Designing a minibinder against a flowering-plant chitinase

The chemical problem at this site is to cover a broad, largely hydrophobic surface while also satisfying the polar groups that interrupt it. The target, a chitinase from Mesangiospermae, presents aromatic and aliphatic side chains alongside exposed backbone and positively charged residues, and a binder must accommodate them all in a single pose. Every structure and outcome described here comes from computational prediction, and none has been measured.

Target sequence: MRLRRAVLCHIEEIGGASQAPSHYCDASRTDYPCNPSKKYYGRGPLQLTWNYNYGAAGKANNFDGLNAPETVAQDAVVSFKSALWFWMENVHSVIGQGFGATTRKINGALECDGKQPDKVQARINYYNDYCKQLGVAPGDNLSC

Starting binder sequence: MSFEDFSIDDLDEEDVKKLQELNEKSLEKAEKGESAEEYIDKFQILMSAPIHKELIKMKKKAQ

The 63-residue binder makes most of its contacts through two helices. On the first, L19, Q20, N23 and L27 lie around the target's A76, S79 and F80. The second runs from E37 and D41, which pair with the target's K119 and R123, through F43 and Q44 beside the target's P45 loop, and on to a surface formed by target residues W87, F99, Y126, Y127 and Y130. Substitutions always refer to the binder. Each design is made from, and compared with, the best design so far, initially the starting sequence.

The first design combines L27M and A49L, and predicted binding is essentially unchanged. M27 extends the leucine's contacts to the target's Q74 and D75, while L49 reaches beyond target Y130 to Y127 and L134. The pose shifts, however, and binder D41 loses its salt bridge to K119 and binder Q44 its hydrogen bond to the P45 backbone. These effects may cancel, and the starting design stays.

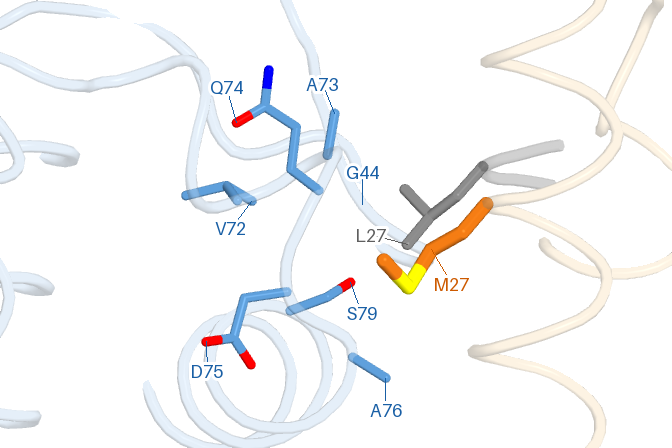
L27M beside target A73, Q74, D75, A76 and S79, with the old side chain gray, the new one orange and target residues blue. In every panel, a dashed line is a polar contact in that particular model; the text counts only contacts that most of the models share.

L19F with Q20W gives a large predicted loss. Both original side chains on the first helix rest against the target's F80. Two bulky aromatics may crowd that ring, but the design has no reliable pose in which to check this.

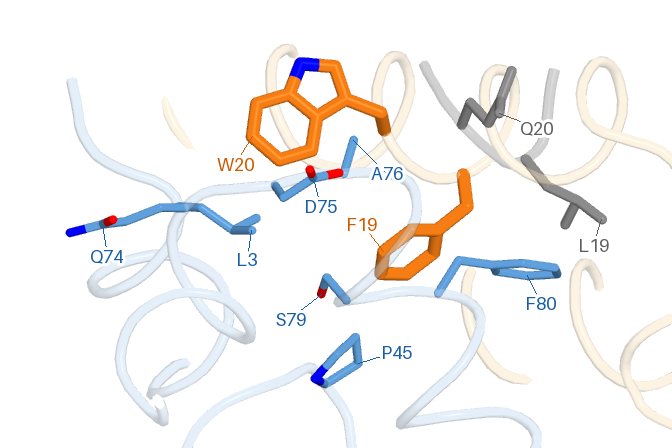
L19F and Q20W near target A76, S79 and F80.

Pairing L27E with K53R also produces a large predicted loss, and the binder cannot be placed with confidence. Binder L27 had covered the target's A73, A76 and S79, where a carboxylate could be costly to bury. K53R keeps a positive charge beside target L134 and V136, so it is the milder change chemically, though the two are not separated here.

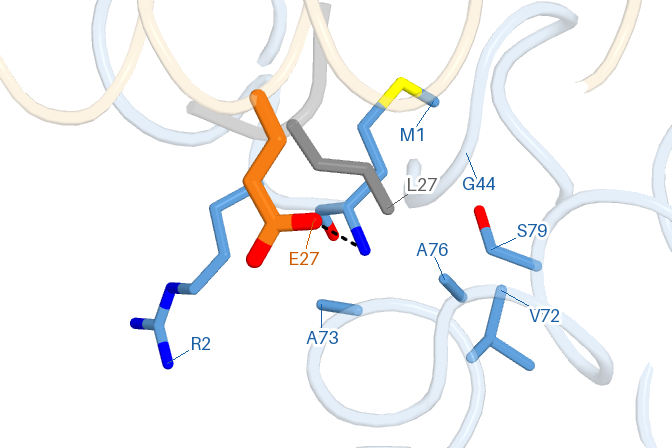
L27E near target V72, A73, A76 and S79.

For A36R and E37Q, the result is a predicted loss. R36 forms a hydrogen bond to the target's Q47, where alanine had only grazed target V7, but neutral Q37 cannot keep the salt bridge to K119. The pose moves, and binder D41 also loses its pairing with that lysine. The new hydrogen bond seems insufficient compensation.

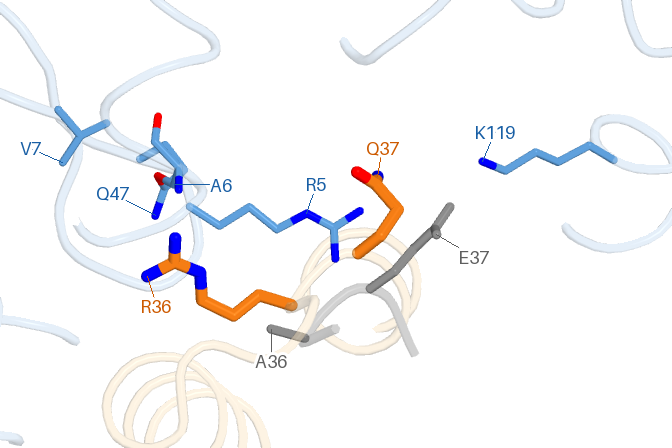
A36R and E37Q with target V7, Q47 and K119.

The next design carries Q20E, L27M, F43V and Q44N, and the predicted loss is large. Binder F43 had filled the space among the target's P45, F80 and A83, and binder Q44 had hydrogen-bonded to the P45 backbone and R123. Shortening both could undermine this region, but with four substitutions and no dependable pose, the cause remains open.

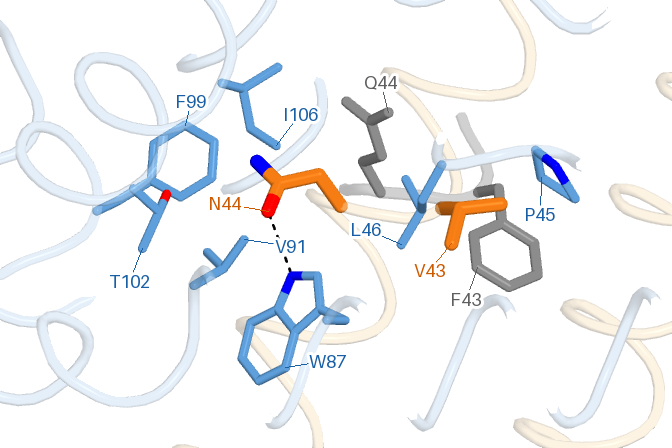
F43V and Q44N near target P45, L46, W87 and I106.

S48A together with K53R brings a predicted gain. Alanine on the second helix touches the same target residues as serine did, W87, F99 and Y127, while R53 keeps the lysine's contacts with L134 and V136. Removing a hydroxyl from aromatic surroundings may help, as may alanine's preference for helices, but the contacts do not show which substitution matters. Both are carried forward.

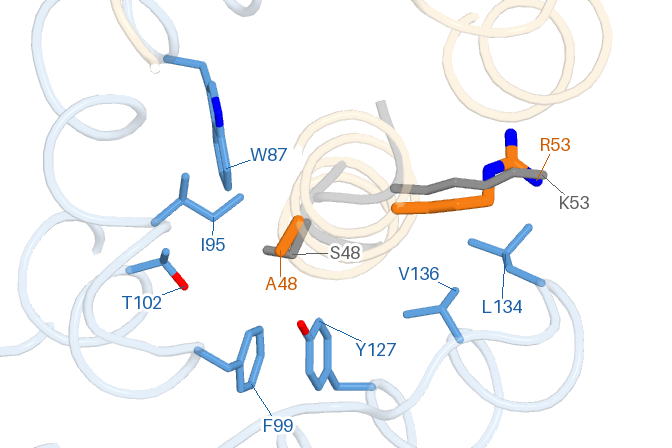
S48A and K53R with target W87, F99, Y127, L134 and V136.

With E37R and F43Y comes a large predicted loss and no trustworthy pose. The first puts a positive charge where glutamate paired with the target's K119. The second adds a hydroxyl to a ring seated among the target's nonpolar P45, F80 and A83. Either could be responsible.

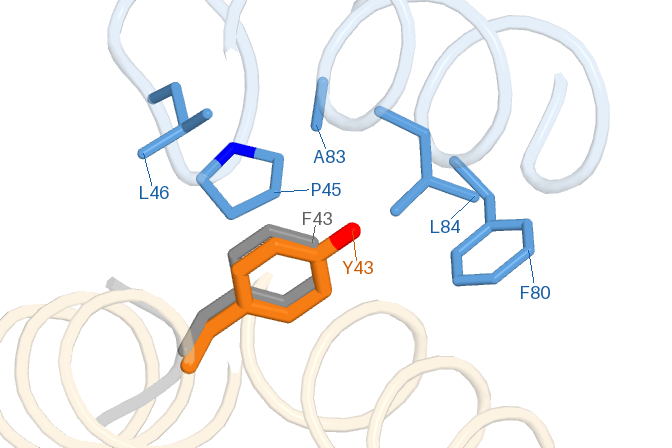
F43Y among target P45, L46, F80, A83 and L84.

R53S alone leads to a predicted loss. Arginine had lain across the target's L134 and V136, whereas serine only brushes V136. Nearby, binder P50 loses touch with L134, and binder H52 loses its hydrogen bond to the target's A137 backbone. A long side chain at position 53 appears to help hold this end of the helix in place.

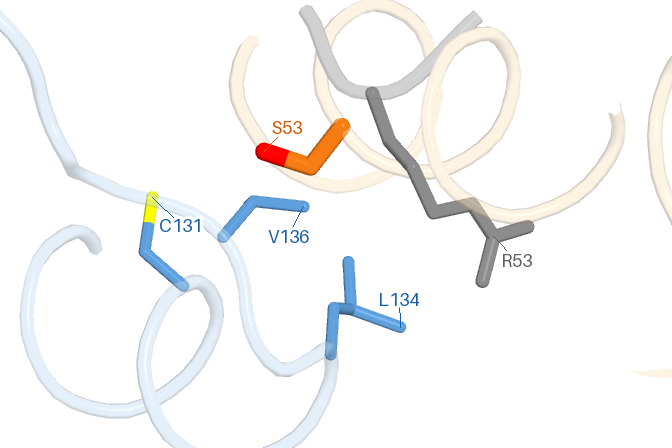
R53S beside target C131, L134 and V136.

Combining I40L with R53I again yields a predicted loss. L40 touches the target's P45 and Q47 just as isoleucine did, and I53 keeps L134 and V136 while adding C131. Yet the same neighboring contacts disappear as with serine, including binder H52's hydrogen bond. This suggests that hydrophobic contact alone does not replace arginine's long, flexible chain, although I40L may contribute.

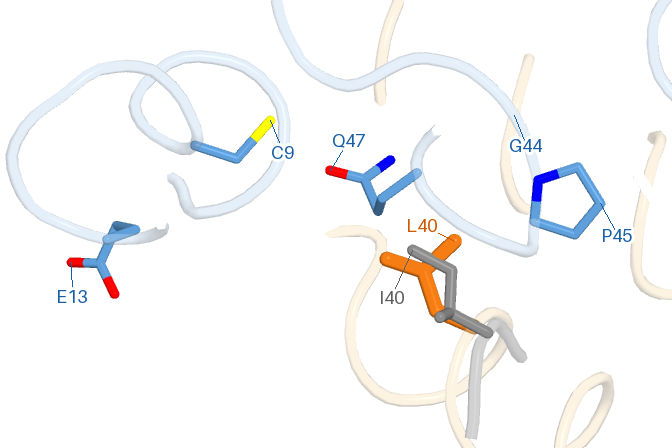
I40L near target G44, P45 and Q47.

I40N and D41L give a predicted gain. N40 keeps contact with the target's P45 but lets go of Q47. L41 trades the aspartate's salt bridge with target R123 for packing against R123 and Y126. An arginine's hydrocarbon stem and a tyrosine ring can make a good seat for leucine, which may explain the result, though neither substitution is tested alone. This becomes the best design so far.

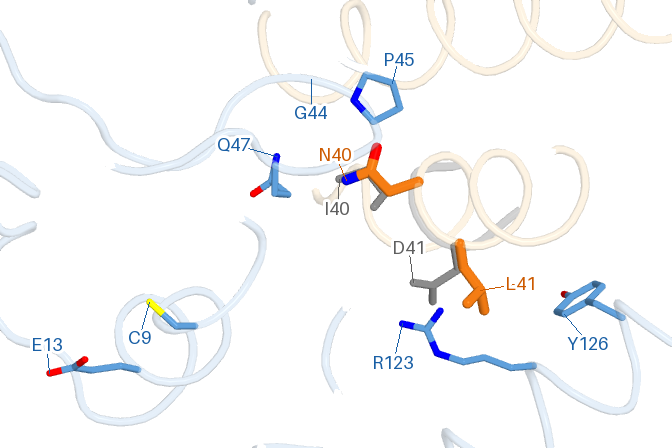
I40N and D41L with target P45, Q47, R123 and Y126.

F43A plus L46M incurs a large predicted loss. Methionine preserves the leucine's contact with the target's Y130, but A43 hardly reaches target P45 and leaves F80 and A83 altogether. The space vacated by the phenylalanine ring is the likelier cause, and new contacts elsewhere do not make up for it.

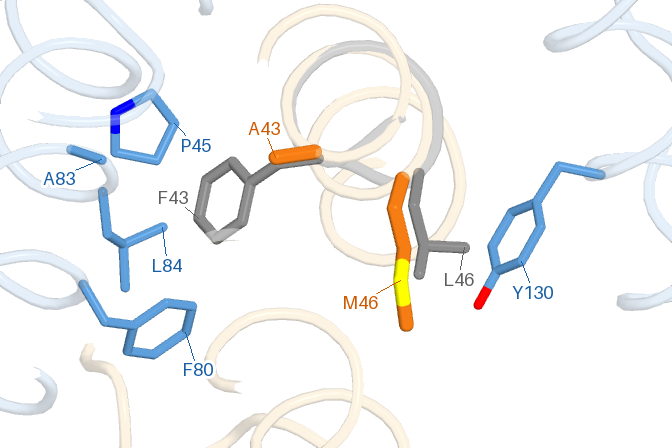
F43A and L46M with target P45, F80, A83 and Y130.

Introducing S26L, L27I, Q44L and A49V results in a large predicted loss, with no settled pose. Binder S26 had only skimmed the target's G44 and P45, L27 had covered the patch around A76, and A49 had met Y127 and Y130. Q44L removes hydrogen-bonding groups, and beta-branched isoleucine and valine may fit these helices less well, but no single cause can be assigned.

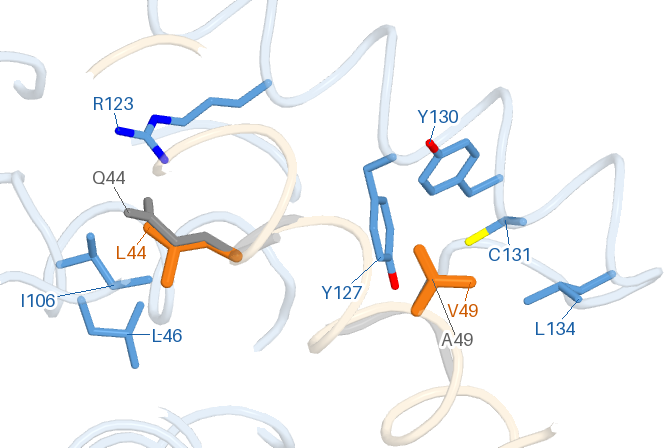
Q44L and A49V near target L46, I106, R123, Y127 and Y130.

F43H with A48N registers a predicted loss. Histidine retains only the target's P45 from the phenylalanine's contacts, and asparagine retains only W87, losing F99 and Y127. Binder N23 and Q44 also lose their hydrogen bonds to the target backbone. Both new side chains are polar and seem to fit these hydrophobic surroundings poorly.

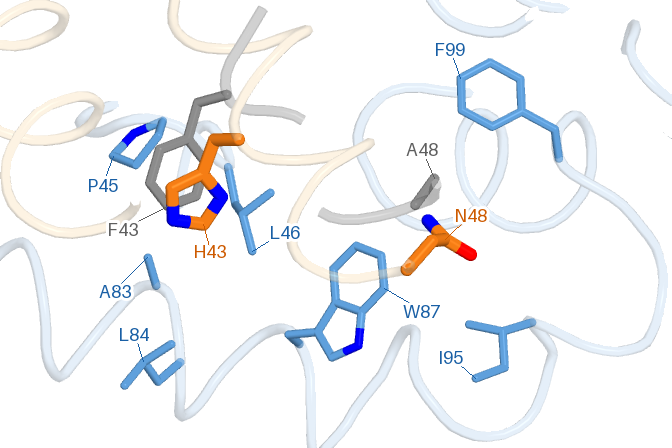
F43H and A48N with target P45, A83, W87 and F99.

A design bearing E37F and I45Y shows a predicted loss. F37 abandons the salt bridge with the target's K119 and finds little in its place. Y45 stays against the target's Y126, Y127 and Y130 but lacks the isoleucine's contacts with F99 and R123. The pose shifts and binder A48 and A49 leave Y127, so the larger ring may be propping the helix away.

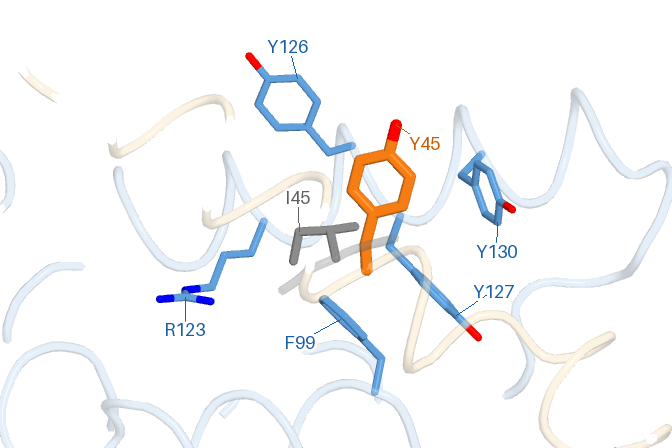
I45Y among target F99, R123, Y126, Y127 and Y130.

E37P and Q44L together cause a large predicted loss. P37 makes no persistent contact with the target, so the K119 salt bridge is gone. L44 still touches the target's L46 and I106 and adds W87, but cannot hydrogen-bond to the P45 backbone or R123. The extra hydrophobic contact apparently cannot replace these polar links, and proline may also disturb the helix.

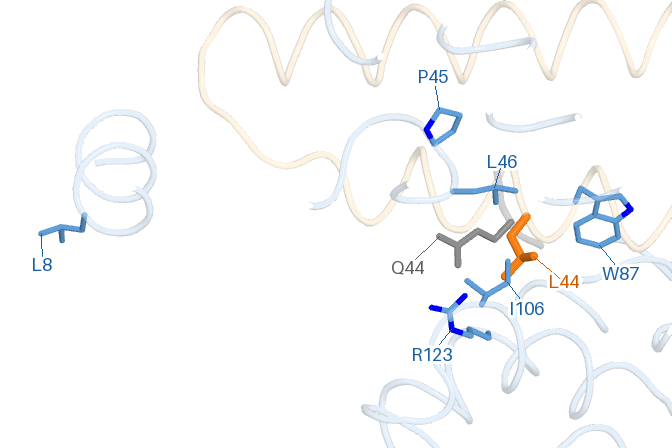
Q44L with target P45, L46, W87, I106 and R123.

The single substitution P50V delivers a predicted gain. Valine touches the target's L134 as proline did, and binder A49 actually loses contact with Y130, so the contacts do not explain the result. Replacing a proline within the second helix restores a backbone hydrogen-bond donor and may let the helix form more regularly. V50 is kept.

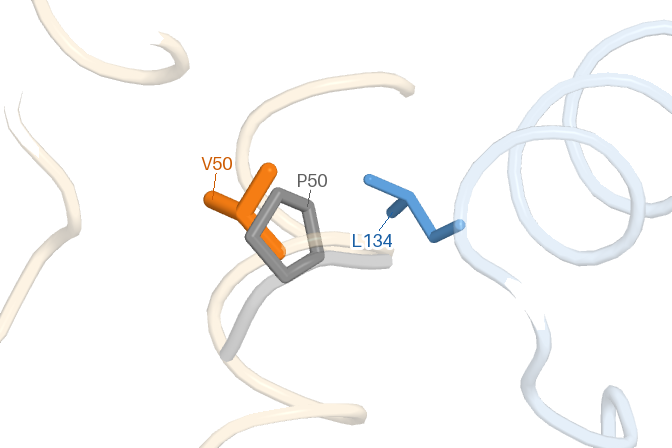
P50V beside target L134.

N23M, Q44V, A49M and R53T add up to a large predicted loss. M23 stays near the target's A76 and S79 but gives up the asparagine's hydrogen bonds to them. V44 likewise loses the bonds to target P45 and R123, and T53 no longer holds L134 or V136. M49 spreads from target Y127 onto Y130, C131 and L134, but this added packing seems unable to offset the rest.

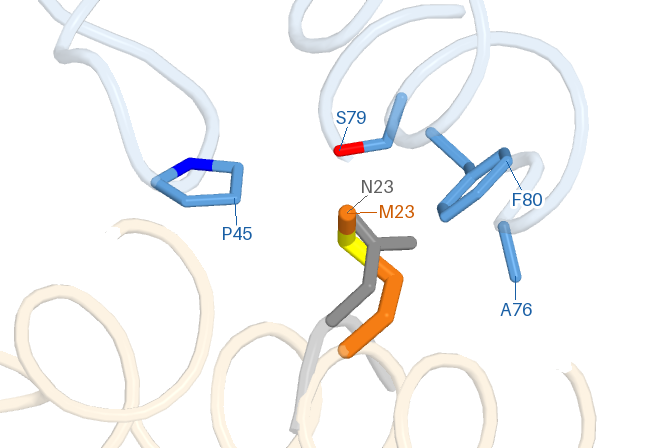
N23M with target P45, A76, S79 and F80.

A48R on its own leaves predicted binding about level. Arginine keeps the alanine's contacts, reaches the target's I95 and T102, and hydrogen-bonds to the I95 backbone and Y127. The position evidently has room for a long side chain, but the cost of confining and partly burying a charged one may cancel the benefit. Alanine stays.

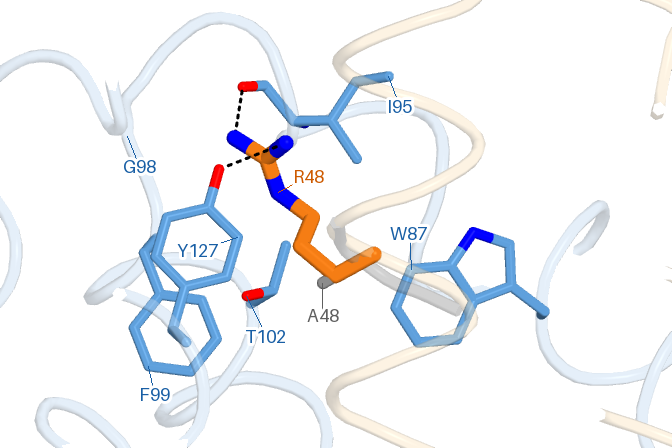
A48R with target W87, I95, F99, T102 and Y127.

Q20E, I45A, I51M and R53K combine for a predicted gain. E20 still meets the target's F80, and M51 still meets W87 and I95. A45 keeps the target's three tyrosines while releasing F99 and R123, and K53 keeps V136 but not L134. Binder K42 newly reaches target Y130, and binder F43 reaches target L46. The smaller residue at 45 may let the helix settle more comfortably, but the gain belongs to the group, and all four are retained.

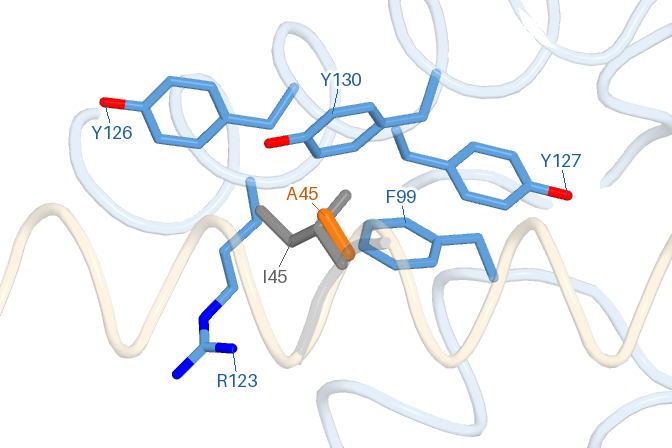
I45A with target F99, R123, Y126, Y127 and Y130.

This last design is the best overall, with a confidently modelled interface and a large predicted gain over the start. It carries Q20E, I40N, D41L, I45A, S48A, P50V and I51M, and position 53 has returned to lysine.

Final binder sequence: MSFEDFSIDDLDEEDVKKLEELNEKSLEKAEKGESAEEYNLKFQALMAAVMHKELIKMKKKAQ

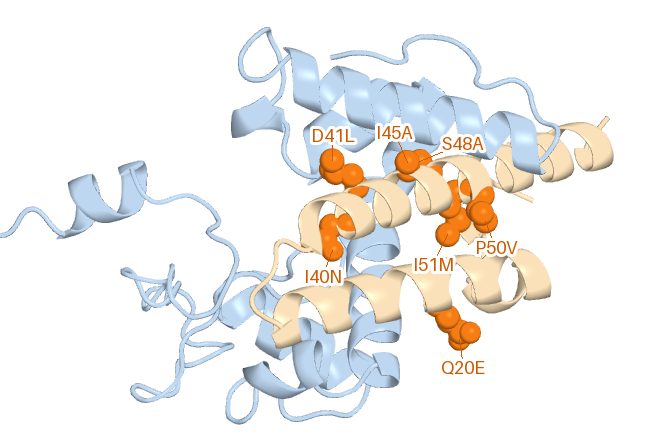
The final complex, with the target pale blue, the binder pale orange and side chains that differ from the start shown as orange spheres.

For this target, the predictions favor a hydrophobic interface held by a few well-placed polar side chains. Binder F43 supplies a nonpolar ring for the target's P45, F80 and A83, and binder Q44 supplies an amide that reaches both the P45 backbone and R123. Binder E37 pairs with target K119, and binder N23 hydrogen-bonds to target A76 and S79. Every design that replaces one of these four shows a predicted loss, although always in company with other substitutions, and the evidence for N23 is the thinnest.

Around them, the predictions favor leucine at binder position 41 against the target's R123 and Y126, in combination with N40, and leucine at 27 over the target's A73 and A76. Alanine suffices at 45, 48 and 49 against the target's aromatic surface, with arginine tolerated at 48. Valine is preferred to proline at 50, and position 53 does best with a long arginine or lysine beside the target's V136. The modelled results argue against bulky aromatics at both 19 and 20, smaller or more polar residues at 43, hydrophobic replacements for Q44, removal of the negative charge at 37 and short side chains at 53. Added contact alone is a poor guide here, since several designs touch more of the target at the substituted position without any predicted gain.